Mutating a minibinder against a Nioella DUF4166 protein

The starting design is a helical minibinder of 75 residues that lays its first two helices against a DUF4166 domain-containing protein from Nioella. All structures and outcomes described here are computed predictions, unverified by measurement.

Target sequence: MDPVARVAATTGLVLPPAIEALHTVDGETRFQGRCAVTRGPSWLARMALWLGGFPQAAPDLPVTLLIQPGPDGGCTWRRDFGGHVTQSRLSVSDDGRAVMERFGPVRLRMSLWMQDGRLHYGIDRMHVLGLPMPRWLTPLSETSECQTEAGDFGFDVSASLPLIGLLIRYRGRLRPD

Starting design: SYFGLKLYAYITIRMAPPEFAEEAQELEDLIEELEDLEEEGDLGEAAEEVAQQIGEVSQQLLQKVMQNAAARAQQ

Here is the predicted structure of the unmutated complex.
Amino acid sequence: MDPVARVAATTGLVLPPAIEALHTVDGETRFQGRCAVTRGPSWLARMALWLGGFPQAAPDLPVTLLIQPGPDGGCTWRRDFGGHVTQSRLSVSDDGRAVMERFGPVRLRMSLWMQDGRLHYGIDRMHVLGLPMPRWLTPLSETSECQTEAGDFGFDVSASLPLIGLLIRYRGRLRPD
Amino acid sequence: SYFGLKLYAYITIRMAPPEFAEEAQELEDLIEELEDLEEEGDLGEAAEEVAQQIGEVSQQLLQKVMQNAAARAQQ
């Protein structure tokens, strides 16, 4: 079980089969699919996303996801967006109720909940280069995962800031390789 | 604390072309180690040693990046 599945269990969430399957794999596992990446227009957003290692905007990219188990029940997610590779490290918070994610200079604490059959992620706190960010610099997340009608894993990841607007949105589907 | 050092390191990582991915990953791992020590409140000799390694690896990576760019410009 990865950190998402462990937090879901601790907090009493029931995951749809496609979501549960992706988050309960044993050992190194690969998924493949397609996604669209949209970026907001702000110059400041583009600079921040570059420093954090996010992919460029594109309407239709092949995506692969490699999930590698890590120490203490954590895992590493390596995403390849049409040749642009990103990596994040996931873990469970000390109280077991949140997912911690680390990528580039960013660390996130995220809460999970189910709504309308979708698993949602909300950003509770963000640190950049070790500094806690105030609420007005912490992105609002409209990130969710679902099971598609075809039974695949679907994702819709977006983040925005109140004064800047949309930072990034990427949407797609994954199937086991 | 070590904010400026970490910023310098991440800029260097983002400038690095894919052939230096191993060096970039080493630098990211060092930064994570430093931040773990900071979170635990262990800001003594161990944190300073990791910070020194970050500075050294950053400078070495930046030199490789600049040498690579110069070599390509002469072709």

On helix 1, the binder's F3, K6, L7 and Y10 gather around L129 in a target loop, and K6 hydrogen-bonds to that leucine's backbone. F3 also reaches target L131, while Y10 rests against target G104 and P105. Binder R14 meets W50 and L51 in a target helix. On helix 2, the binder's E32, E35 and E39 form salt bridges with target R89, R102 and R107, respectively.

Each candidate mutates the baseline, meaning the best design so far, and is compared with it. Mutated positions always belong to the binder.

1. Is binding better after R to H at position 14, Q to W at position 25 and D to E at position 29? No, it is predicted to be worse. H14 still lies against target W50 and L51, but its hydrogen bond goes to the backbone of L51 instead of W50. On helix 2, W25 leans on target Q87 and R89, where glutamine only grazed Q87, and E29 gains a salt bridge to R89. These added contacts do not explain the decline.

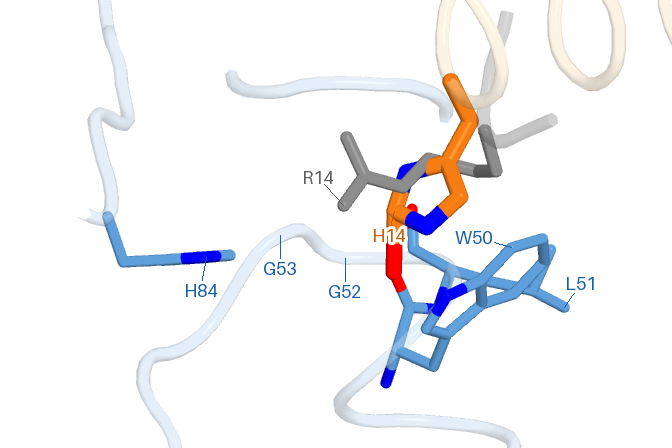
R to H at position 14 near target W50, L51 and G53, with the old side chain gray, the new one orange and target residues blue. Each close-up shows one of several predicted models, with close polar atoms joined by dashes; the text counts only contacts that most of the models share.

2. How would you describe the impact of D to P at position 29, I to T at position 31 and E to D at position 32? Strongly negative, most likely. The model cannot place this candidate reliably. Of these helix 2 residues, only E32 held the target, through R89. Proline lacks a backbone NH and may disrupt the helix, but its effect is not isolated.

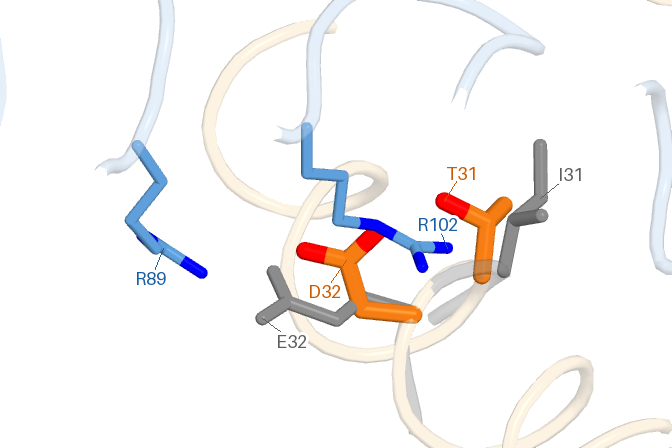
E to D at position 32 and I to T at position 31, laid onto the earlier pose, with target R89 and R102.

3. Is K to Q at position 6, with D to T at position 29, an upgrade over the baseline? No, it is predicted to be a large downgrade, and the pose is uncertain. K6 lay along target L129 and bonded to its backbone, whereas D29 had no lasting contact. The shorter, neutral glutamine may fail to replace that grip, though threonine could also weaken helix 2.

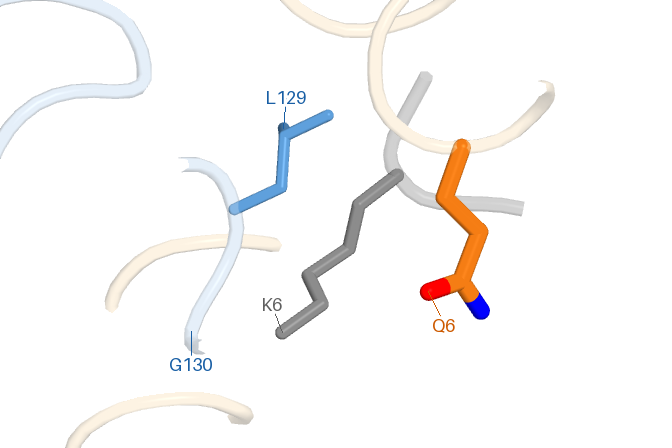
K to Q at position 6, laid onto the earlier pose, beside target L129 and G130.

4. What is the effect of L to F at position 7, I to T at position 11 and E to D at position 32? Unfavourable: predicted binding suffers, and no dependable pose emerges. L7 touched target L129, I11 brushed W50 and L51, and E32 paired with R89. A bulky ring or a polar threonine might disturb the hydrophobic face of helix 1, but the cause is unresolved.

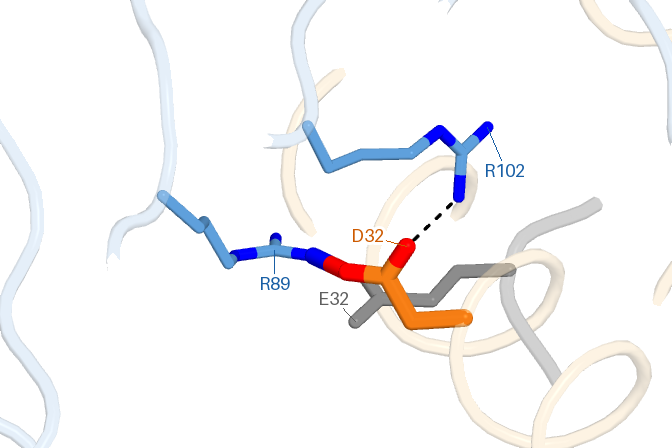
E to D at position 32, with target R89 and R102.

5. Is binding better after F to Y at position 3, K to Y at position 6 and Q to E at position 25? No, it is predicted to be far worse, with the binder's placement in doubt. F3 and K6 both held the target's L129 loop, while Q25 was peripheral. A hydroxyl may sit poorly among the target's leucines, and this is another setback involving the loss of K6, though neither explanation is tested alone.

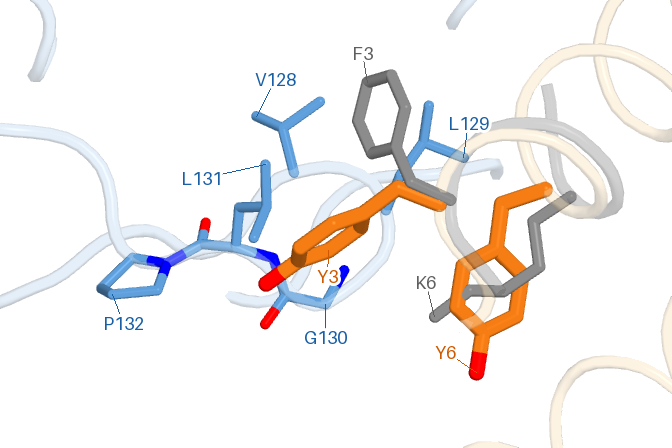
F to Y at position 3 and K to Y at position 6, laid onto the earlier pose, beside target V128 to P132.

6. How would you describe the impact of E to D at position 32 alone? Positive, most likely, and this candidate becomes the baseline. Aspartate keeps the salt bridge to target R89 while giving up glutamate's close packing there. On helix 1, binder R14 adds a hydrogen bond to the backbone of target L51 and a contact with G53. The shorter acid may let the whole binder settle more comfortably. The setbacks in candidates 2 and 4 therefore probably involve their other mutations.

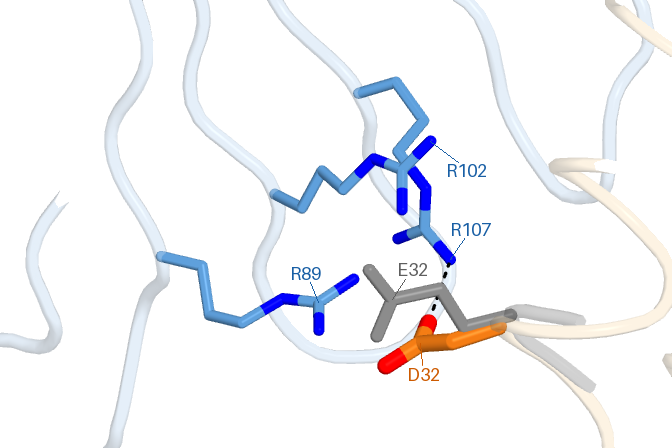
E to D at position 32, with target R89, R102 and R107.

7. Is F to W at position 3, with E to V at position 35, an upgrade over the baseline? Yes, it is a predicted upgrade, and both mutations are carried forward. W3 keeps contact with target L129 and L131 and adds a hydrogen bond to the V128 backbone, something an indole NH allows and phenylalanine's ring does not. E35, which in the baseline paired with target R107 and bonded to the G130 backbone, gives way to a valine nestled against R107 and L129.

Binder Y10 loses its hydrogen bond to target G104, and R14 loses its recent gains. A closer fit around L129 plausibly outweighs these losses, but the credit cannot be divided between the mutations.

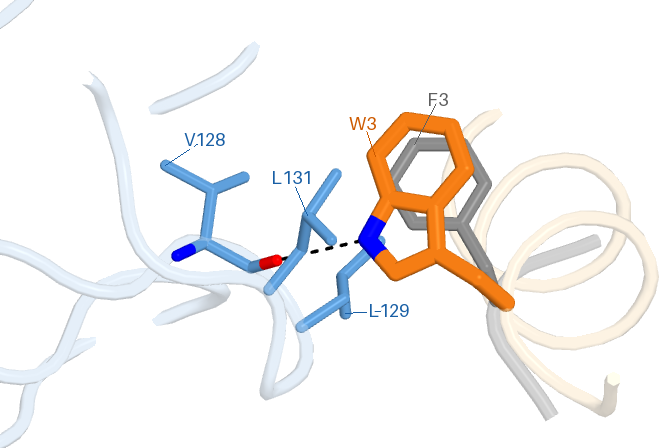
F to W at position 3, beside target V128, L129 and L131.

8. What is the effect of D to S at position 36? Unfavourable: binding is expected to suffer. In the baseline, D36 on helix 2 forms salt bridges with R102 and R107 on the target's strands. The neutral serine keeps no lasting contact. Since nothing else is mutated, this is good evidence that the negative charge matters here.

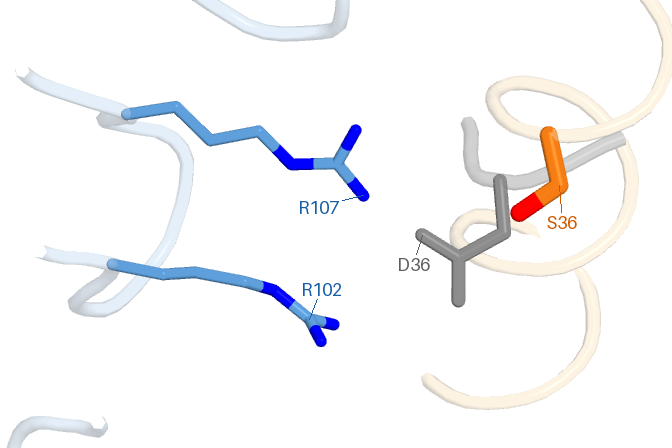
D to S at position 36, with target R102 and R107.

9. Is binding better after L to Y at position 7 and E to W at position 39? No, the prediction is worse. Y7 touches target L129 as leucine did. W39 trades the salt bridge to target R107 for contact with H127, and binder D32 loses a salt bridge that it makes with R102 in the baseline. Either large ring might nudge the acidic face of helix 2 out of position.

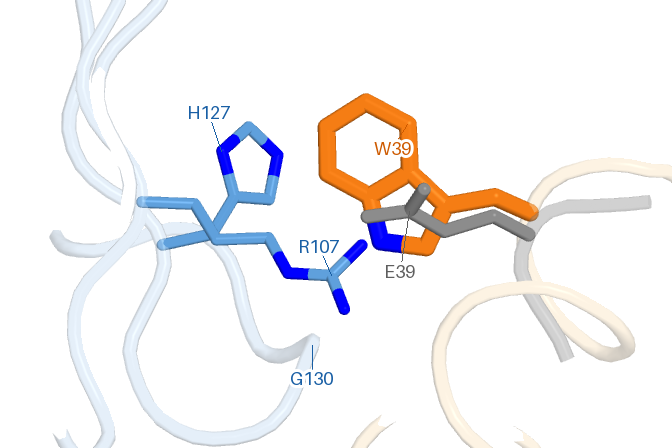
E to W at position 39, with target R107, H127 and G130.

10. How would you describe the impact of E to V at position 39? Negligible, most likely, so the baseline stays. Valine only skims target R107, where glutamate formed a salt bridge. That bridge appears dispensable, perhaps because binder D32 and D36 already engage the same arginine. Its loss alone is thus unlikely to explain candidate 9.

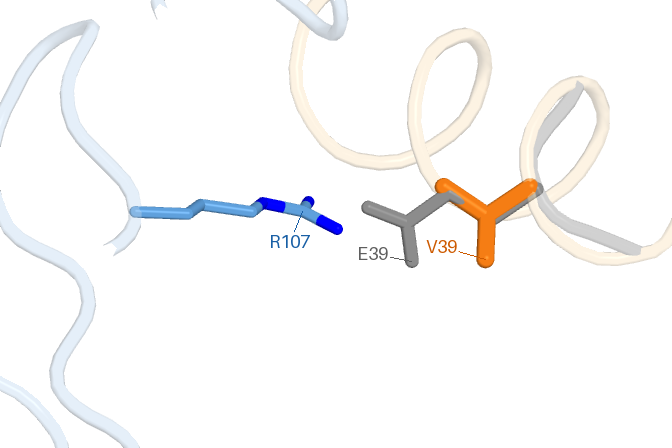
E to V at position 39, near target R107.

11. Is the combination of Y to K at position 8, E to Q at position 49 and A to E at position 71 an upgrade? Yes, the model rates it an upgrade, and all three are carried forward. Position 8 is on helix 1 and the others are on helix 3. None holds the target before or after, so contacts do not explain the gain. An effect on the binder's own fold or charge distribution is possible.

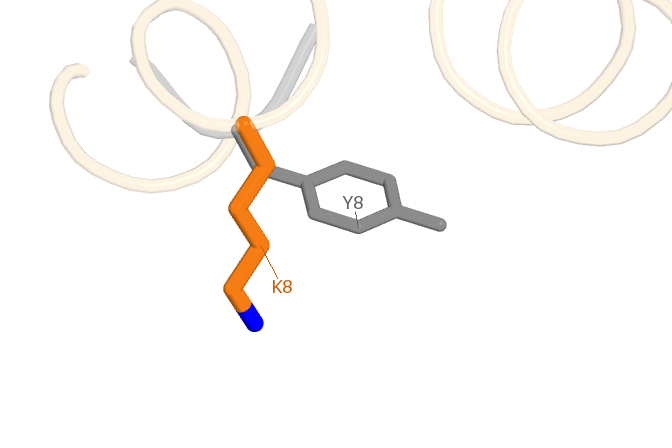
Y to K at position 8, with no target residue close enough to draw.

12. What is the effect of E to D at position 22 and V to K at position 57? Neutral: predicted binding is essentially unaltered, and neither is kept. These sites, on helices 2 and 3, engage the target with neither their old nor their new side chains, which fits the lack of effect.

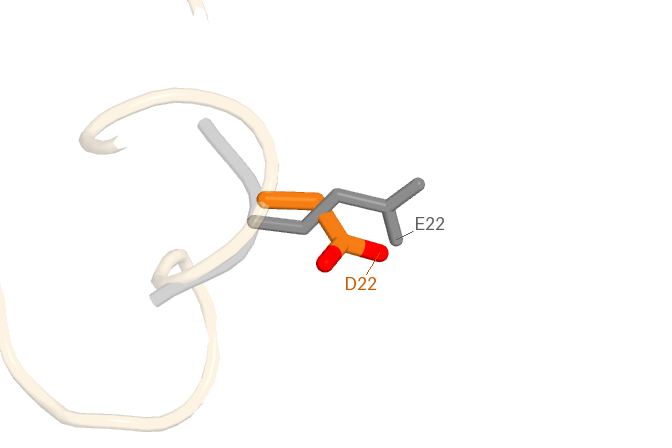
E to D at position 22, with no target residue close enough to draw.

13. Is binding better after M to F at position 15 and D to R at position 36? No, it is predicted to be far worse. F15 settles against target W50, which methionine only brushed. R36, however, forfeits the salt bridges to target R102 and R107, and binder D32 loses a backbone hydrogen bond with R107. Given the serine result, reversing the charge near these arginines is the likelier cause.

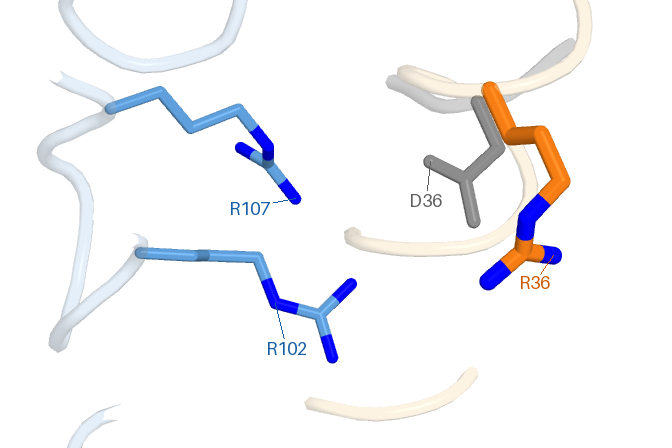
D to R at position 36, with target R102 and R107.

14. How would you describe the impact of W to A at position 3 and R to M at position 14? Strongly negative, most likely. Alanine is too small to retain tryptophan's hold on target V128, L129 and L131, and binder K6 stops resting against L129. M14 loses the contact and hydrogen bond with target W50 and merely grazes L51. Both ends of the binding face on helix 1 loosen, so either could be responsible.

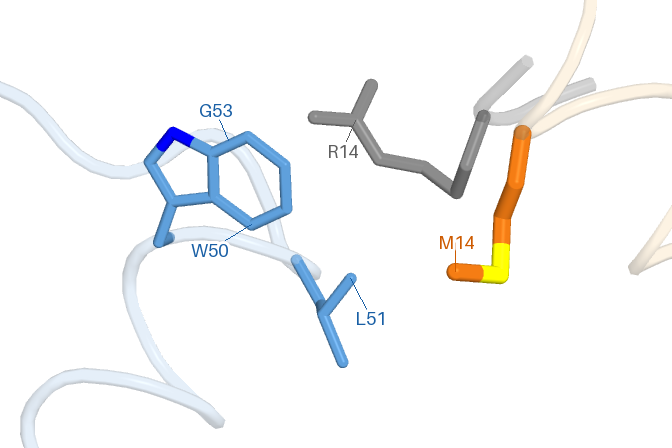
R to M at position 14, with target W50, L51 and G53.

15. Is the combination of W to K at position 3, R to I at position 14 and D to N at position 36 an upgrade? No, it is predicted to be a severe downgrade, with no trustworthy pose. It removes the ring beside target L129 and L131, the hydrogen-bond donor to W50, and the charge paired with R102 and R107. Several anchors probably fail together.

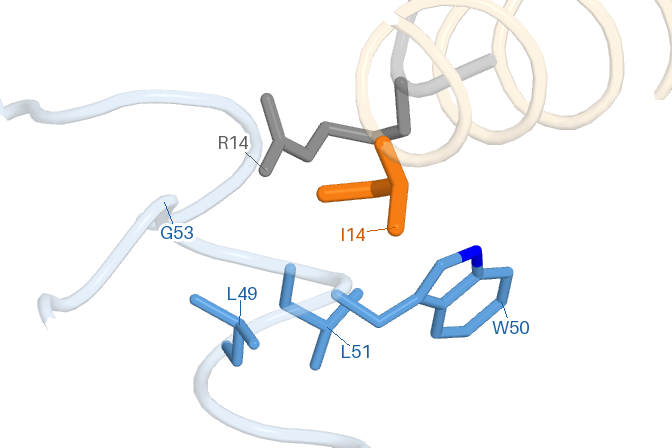
R to I at position 14, with target L49, W50, L51 and G53.

16. What is the effect of E to A at position 40? Neutral: modelled binding is about the same, and the baseline stands. Neither side chain holds the target. Although it lies on helix 2 near the interface acids, this glutamate seems to contribute little.

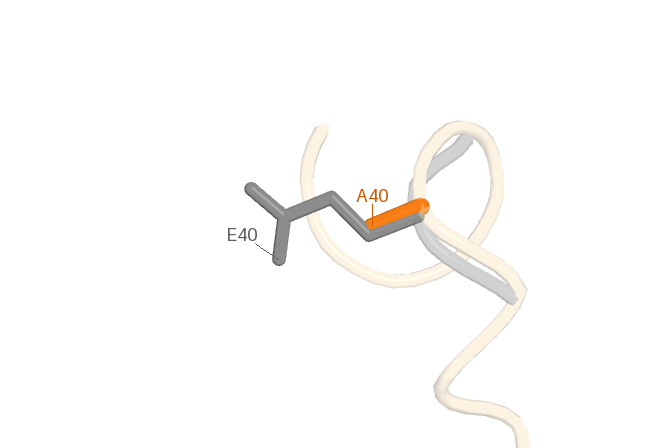
E to A at position 40, with no target residue close enough to draw.

17. Is binding better after V to R at position 35? No, it is predicted to be far worse. Valine fitted against target R107 and L129, whereas arginine bonds to the G104 backbone and presses against the like-charged R102. Binder Y10, R14 and D36 gain polar contacts, but W3 loses its bond to target V128 and K6 loses its hold on L129. Repulsion and extra bulk probably shift the binder away from its fit on that loop.

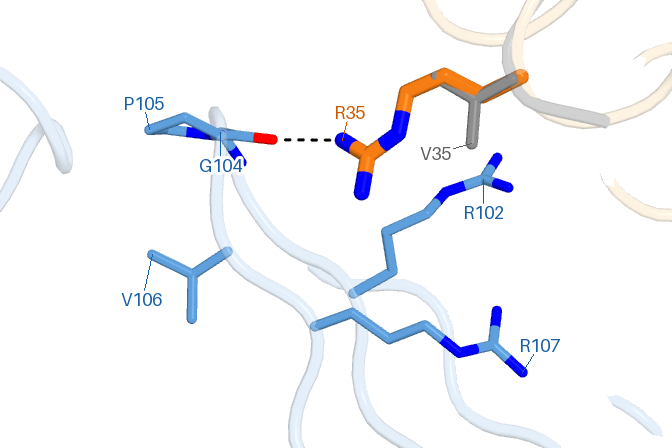
V to R at position 35, with the old binder laid onto the new pose, near target R102, G104 and R107.

The best design overall is candidate 11, which differs from the start by W3, K8, D32, V35, Q49 and E71. It is predicted to bind far better than the starting design, and its modelled interface is confident.

Final design: SYWGLKLKAYITIRMAPPEFAEEAQELEDLIDELVDLEEEGDLGEAAEQVAQQIGEVSQQLLQKVMQNAAERAQQ

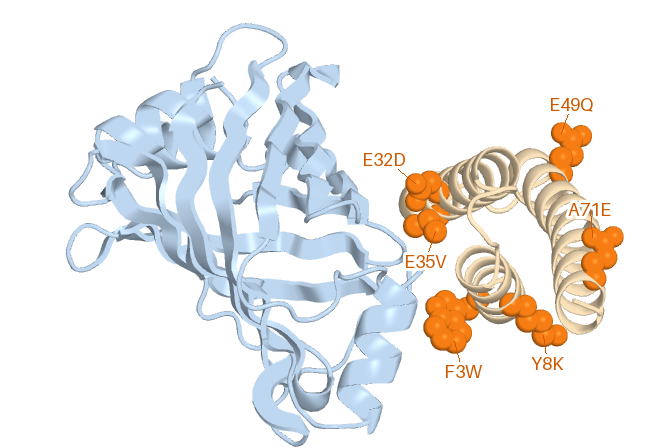
The whole final complex, with the target pale blue, the binder pale orange and side chains that differ from the start as orange spheres.

For this target, the predictions favor a close, largely hydrophobic fit around L129. The binder supplies a large aromatic at position 3, where tryptophan also bonds to target V128, a lysine at 6 that reaches the loop backbone, leucine at 7 and a compact valine at 35. Binder Y10 spans target L51, G104, P105 and L129, and R14 provides a long hydrogen-bond donor at target W50. Most of these preferences are tentative, since position 10 is never varied and 3, 6, 7 and 14 change only alongside other sites.

Opposite target R102 and R107, the predictions favor short acids at binder positions 32 and 36, both supported by single mutations. The acids at 39 and 40 each appear optional. They argue against positive charge at 35 or 36, neutralising 36, and stripping the anchors from helix 1. Added contacts alone do not ensure better predicted binding, especially when the hold on L129 or the arginines slips.